Side-chain substitutions in a minibinder designed against phosphoribosyl-ATP diphosphatase

The target was phosphoribosyl-ATP diphosphatase from Pseudomonadota.

Target sequence: MTNQDKVQEFMETFGQTVQSYPGFPERETLDLRLELIQEEVAELIAGVAKKDFENVAKELVDILYVVYGMGHSLGINLDQCFAEVHRSNMSKLEDGRVLYRPDGKVMKGKYYSPAVLEGIIGQP

Starting minibinder sequence: DDDDERLQKIARTQLRSMASLFKAMKENGTLTDKSRKRIKKSAGPLLDYLGSVDDEDDEEIKEFKKEMNE

In silico complex, binder last:
Amino acid sequence: MTNQDKVQEFMETFGQTVQSYPGFPERETLDLRLELIQEEVAELIAGVAKKDFENVAKELVDILYVVYGMGHSLGINLDQCFAEVHRSNMSKLEDGRVLYRPDGKVMKGKYYSPAVLEGIIGQP
Amino acid sequence: DDDDERLQKIARTQLRSMASLFKAMKENGTLTDKSRKRIKKSAGPLLDYLGSVDDEDDEEIKEFKKEMNE
């Protein structure tokens, strides 16, 4: 089971909205999903402020959990979107090497192509 | 030090985002008792970290802090 599948299993078990089609859910669901993400980010920040390394690790996983949760509520296959974004990010390489700007930032190599999610996410 | 100032700015930005969503949920009628409790639990450590009263708080932040301290 992938992490995306584990989060779907949790949501279905506890009666949370999982959409099989892409689209914005009811306002109540959308507001709840935004709230959950904000809460985990707040807890991550607090963990960093306390220098509580174990809690930071836990809150990072909670952020992953609620992000996948919002993906399921929107009917988005985040793992497929992630693979396309990863392909795009890796296309910054030129001949297997990272190119750097004079300021030290990663350059987009000549083969760079931006991520295209339209076919993955479908139509709402 | 400078690292603490930066982290405090990040915490204030997050607190502002939470206050804005909290207000929107109240206005939309989507704020439940469960959400109020979760928000209070999660905002508390940020408020404790920022501890000192910030005179630069706007009305939205002041109202949110009032709700979190009731």

All structures and binding outcomes described here are computed predictions, with no experimental measurements behind them.

Round 1 introduced N28→H in the binder's first helix, and the variant ranked higher than the starting design. The asparagine had only grazed target R27 and D31, whereas the histidine packed against R27 and hydrogen-bonded to D31. A ring that offers both a flat face and a hydrogen donor plausibly suits this pair of charged residues. Although binder S42 lost its packing against target E43, the variant became the incumbent.

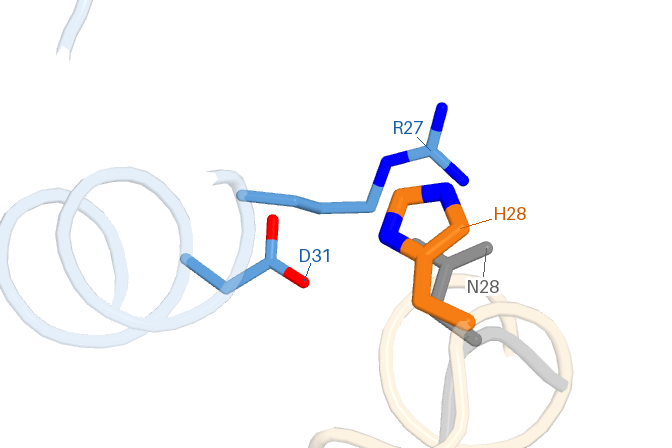
N28→H beside target R27 and D31, with the old side chain in gray, the new one in orange and target residues in blue. Throughout, dashed lines are the polar contacts of just the one model drawn; the text counts only contacts that most of the models share.

In round 2, L21→F/R38→N was predicted to impair binding. In the first helix, F21 kept the leucine's contacts with target L34, E35 and Q38 and also reached D31. In the second, however, binder R38 had formed salt bridges with target E35 and E39, which the short, neutral asparagine scarcely reached. Losing this charge pairing is a likely cause, though the phenylalanine may have contributed.

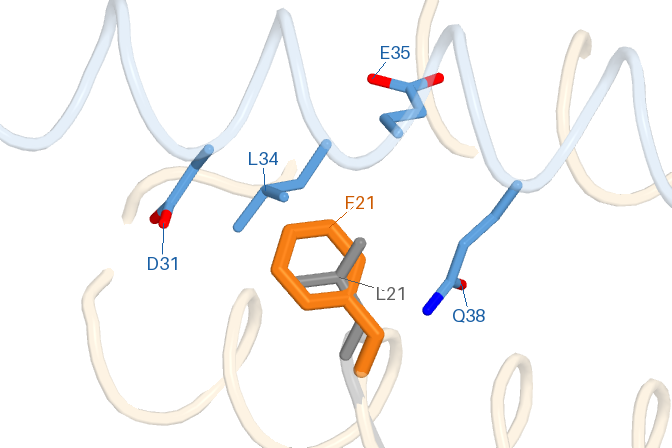
L21→F with target D31, L34, E35 and Q38.

The single substitution L21→G, in round 3, ranked far lower. The leucine had rested on target L34, E35 and Q38, and without it the binder could not be placed reliably. Glycine removes the packing surface and also tends to destabilize helices, so either effect could have been responsible.

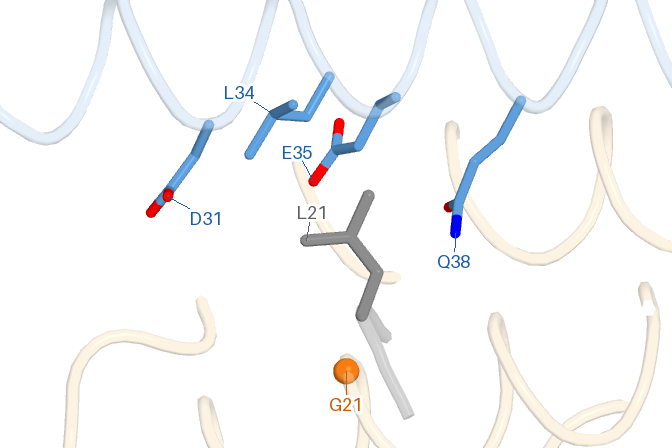
L21→G with target D31, L34, E35 and Q38.

Round 4 tested L7→A, near the start of the first helix, which was predicted to be harmful. The leucine had covered target V48 and A49, while alanine made no lasting contact. Because nothing else was substituted, the result suggests that this small hydrophobic patch needs a side chain long enough to reach it.

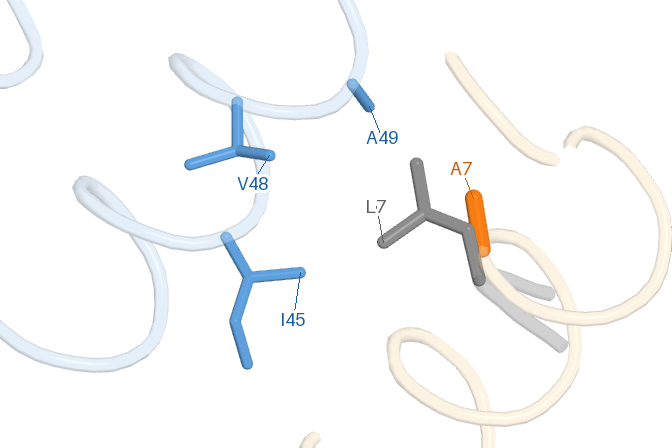
L7→A with target I45, V48 and A49.

With Q14→N/I39→H in round 5, the design ranked far below the incumbent. Binder Q14, in the first helix, had hydrogen-bonded to the backbone of target Q38 while lying across V41, A42 and I45. Asparagine, one methylene shorter, retained only the I45 contact. In the second helix, H39 kept the isoleucine's packing on target E35 and added a hydrogen bond to it, but binder M18, T30 and S42 each lost an interaction. The shortened amide is the more evident suspect, although it was not tested alone.

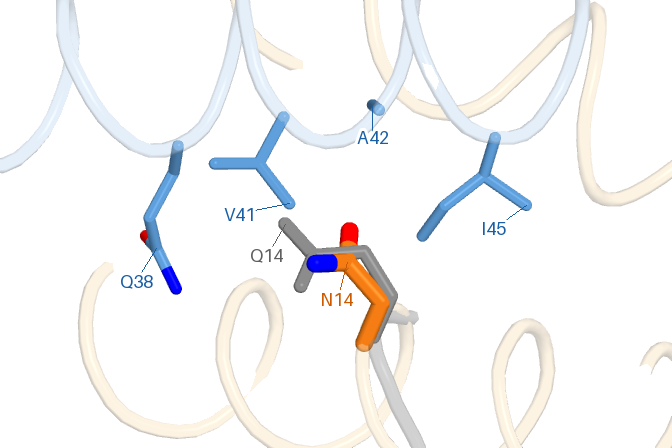
Q14→N with target Q38, V41, A42 and I45.

Round 6 combined A19→G/L21→H, and the pair was predicted to improve binding. Binder position 19 made no persistent contact as either residue. H21 preserved the leucine's packing on target L34, E35 and Q38, extended it to D31 and hydrogen-bonded to the D31 backbone. Histidine may suit this partly polar surface by supplying bulk and a donor together, although a contribution from G19 cannot be excluded. Both substitutions joined H28 in the incumbent.

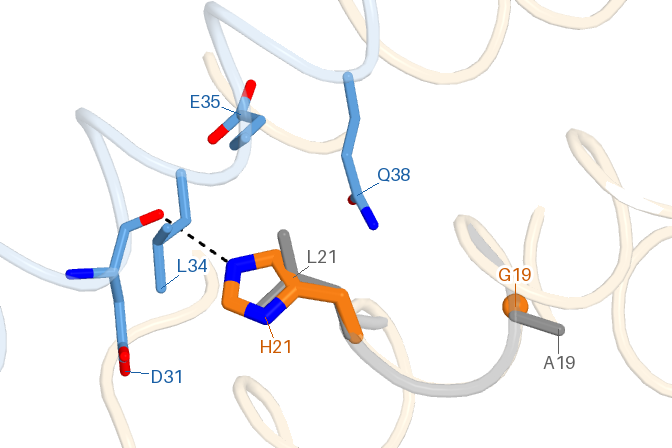
L21→H and A19→G with target D31, L34, E35 and Q38.

A large impairment of binding was predicted for L7→F/A11→N in round 7. F7 still covered target V48 and A49 and now reached I45, whereas N11, a helical turn away, lost the alanine's marginal contact with I45. Farther off, binder M25, T30 and R38 lost packing on target E35, R27 and L36, respectively. The local contacts do not explain so large a drop, though the distant losses may reflect a shift in how the binder sat.

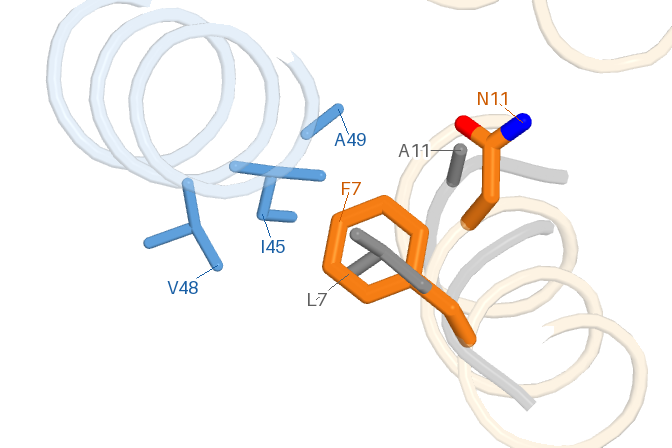
L7→F and A11→N with target I45, V48 and A49.

In round 8, M25→H/T30→E ranked far lower. Binder M25, in the first helix, had packed on target D31 and E35. T30, in the loop between the helices, had nestled against target R27, E28 and D31 and hydrogen-bonded to D31. The variant had no dependable modelled position on the target. A glutamate might be repelled by E28 and D31, but its effect could not be separated from the loss of the methionine.

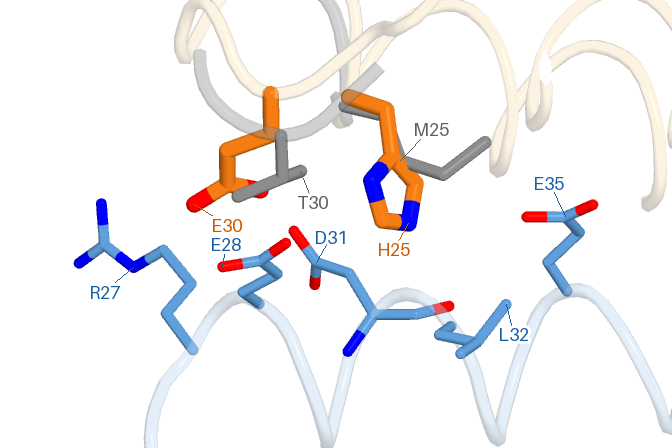
T30→E and M25→H, with the variant laid onto the earlier design's pose, beside target R27, E28, D31, L32 and E35.

Round 9 made the substitutions H21→L/S42→A, which together were predicted to be harmful. The restored leucine packed on target L34, E35 and Q38 but gave up the histidine's packing and backbone hydrogen bond with D31. In the second helix, binder A42 kept the serine's contact with target E39 but not with E43. The result was consistent with a useful role for H21, without isolating it.

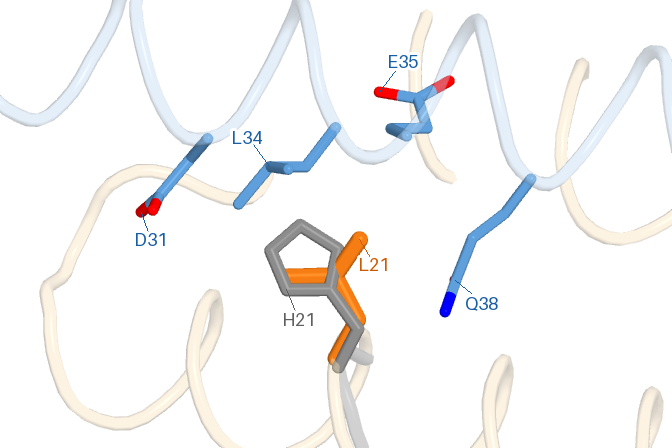
H21→L with target D31, L34, E35 and Q38.

Q14→S/I39→V, in round 10, was predicted to impair binding severely. The serine lost the glutamine's hydrogen bond to the target Q38 backbone and only brushed V41 and I45, while the valine no longer packed on target E35. Binder S17 and H21 also lost their hydrogen bonds to target Q38 and D31. Both new side chains were smaller, and the two helices probably fitted the target less closely as a result.

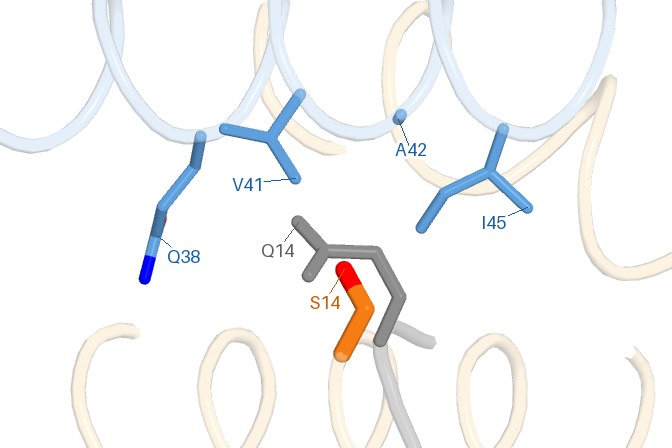
Q14→S with target Q38, V41, A42 and I45.

Round 11 paired L7→E/S35→T, and the variant again ranked far lower. Glutamate hardly contacted target V48 and A49, a nonpolar patch with little to offer a carboxylate. In the second helix, threonine failed to reproduce the serine's hydrogen bond to target E35, and binder R38 lost its salt bridge to that residue as well. A backbone hydrogen bond with target Q38 passed from binder S17 to M18. Either substitution could have caused the drop.

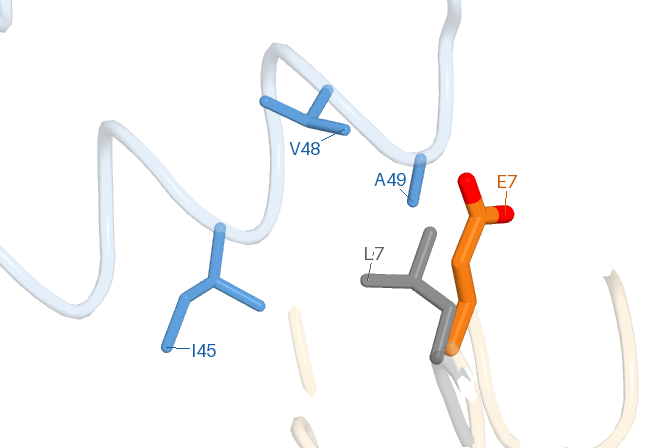
L7→E with target I45, V48 and A49.

The second-helix substitutions R38→K/Y49→M of round 12 ranked below the incumbent. Lysine kept the salt bridge to target E39 but lost the one to E35 and the packing on L36. Arginine's broad guanidinium group may be better able to span both carboxylates. Binder M49 added target I45 to the tyrosine's contact with A49, yet binder L7, M25 and L46 each lost some packing, so the lysine was not necessarily the sole cause.

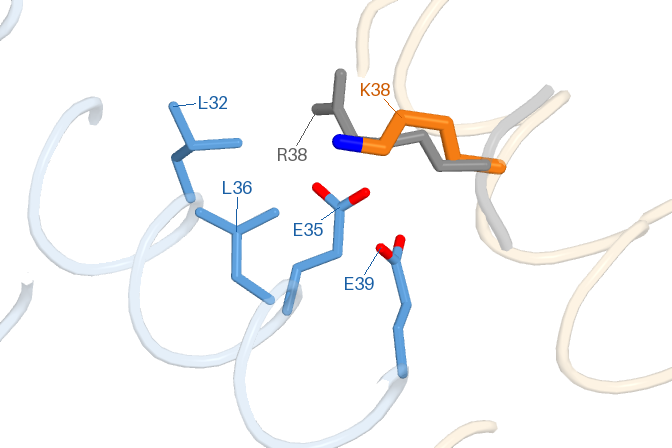
R38→K with target L32, E35, L36 and E39.

In round 13, D3→E/Q14→H was predicted to be very harmful. Binder position 3 stayed clear of the target, and H14 retained the glutamine's backbone hydrogen bond and packing while also resting on target Q38. Elsewhere, binder H21 exchanged its hydrogen bond to the target D31 backbone for one to the side chain and left E35, M18 lost target A42, and R38 gained target L32. The rigid ring may have displaced the helix, but the contacts do not readily explain the size of the drop.

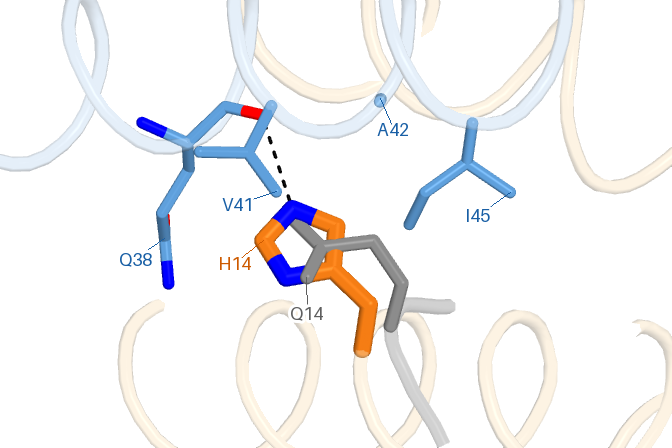
Q14→H with target Q38, V41, A42 and I45.

Round 14 introduced H21→N/Y49→V, which ranked far lower. Asparagine hydrogen-bonded to and packed on target Q38, but lost the histidine's contacts with D31, L34 and E35. Valine only skimmed target A49, where tyrosine had packed, and binder L7, T30 and R38 also lost packing. Both substitutions reduced bulk, and polarity alone seemed insufficient to reproduce the histidine's fit.

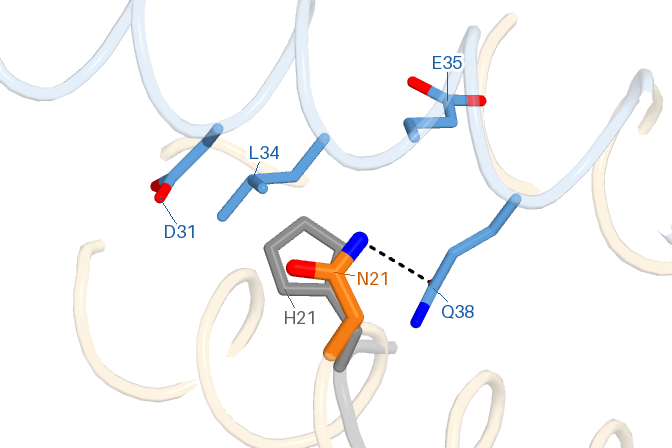
H21→N with target D31, L34, E35 and Q38.

For L7→F/T30→D, in round 15, the prediction was a severe impairment of binding. L7 had packed on target V48 and A49, and T30 on R27, E28 and D31, but the variant could not be positioned with confidence. As in round 8, an acidic residue had been put in the loop facing an acidic patch, which suggests repulsion. However, F7 had also appeared in a much lower-ranked variant, so the cause remained unresolved.

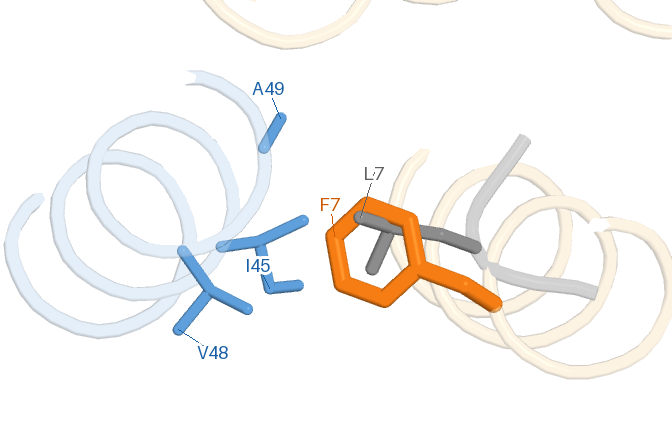
L7→F with target I45, V48 and A49.

Round 16 combined S42→A/P45→L in the second helix, and the pair was predicted to be helpful. Binder A42 again contacted target E39 but not E43. The proline had been only just within reach of target A46, whereas leucine packed on both E43 and A46. Binder I39 gained a backbone hydrogen bond with target E39, while M25 and L46 lost contact with target E35 and A46, respectively. Replacing proline may have regularized the helix as well as adding packing, although neither substitution was tested alone. Both were retained.

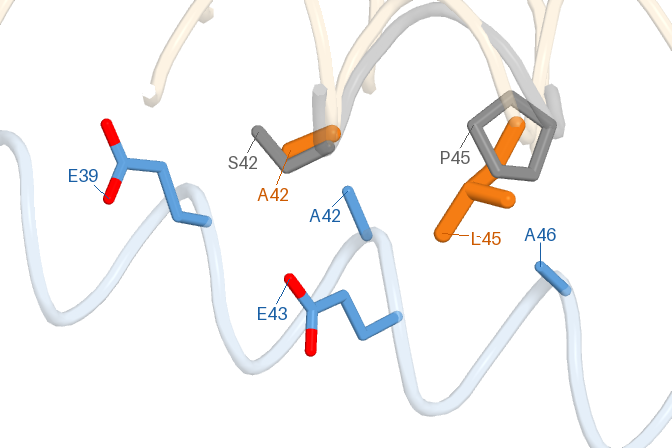
S42→A and P45→L with target E39, A42, E43 and A46.

The best design overall therefore carried A19→G/L21→H/N28→H/S42→A/P45→L. It ranked far higher than the starting design, and its interface was modelled with confidence.

Final minibinder sequence: DDDDERLQKIARTQLRSMGSHFKAMKEHGTLTDKSRKRIKKAAGLLLDYLGSVDDEDDEEIKEFKKEMNE

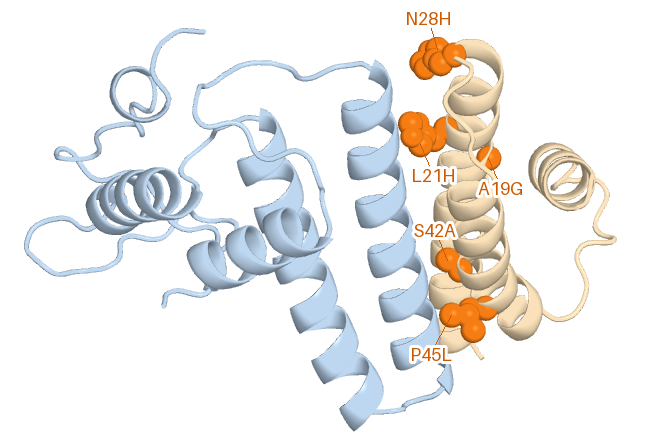
The whole final complex, with the target in pale blue, the binder in pale orange and side chains that differ from the start as orange spheres.

Taken together, the predictions favored two binder helices matched to a helical target surface that is acidic at one end and hydrophobic at the other. At the acidic end, they favored side chains that both pack and donate hydrogen bonds, with binder H21, H28 and T30 around target D31, and M25 packing alongside. Target E35 and E39 were best served by binder R38, supported by a small hydroxyl at S35 and the bulk of I39. In the middle, binder Q14 had the length and flexibility to reach the target Q38 backbone while covering V41, A42 and I45, with S17 and M18 nearby. Toward the hydrophobic end, the favored arrangement placed binder L7 on target V48 and A49, I10 and L46 on I45, and Y49 on A49, with helix-compatible A42 and L45 along target E39, E43 and A46.

The predictions argued most directly against stripping the side chain from binder position 7 or 21. More tentatively, because the evidence came from paired substitutions, they disfavored acidic residues at 7 or 30, phenylalanine at 7, shorter or ring-shaped replacements for Q14, and exchanging R38 for lysine or asparagine. Additional contacts alone did not ensure a higher rank, and the favored designs added them while preserving the main interactions along both helices.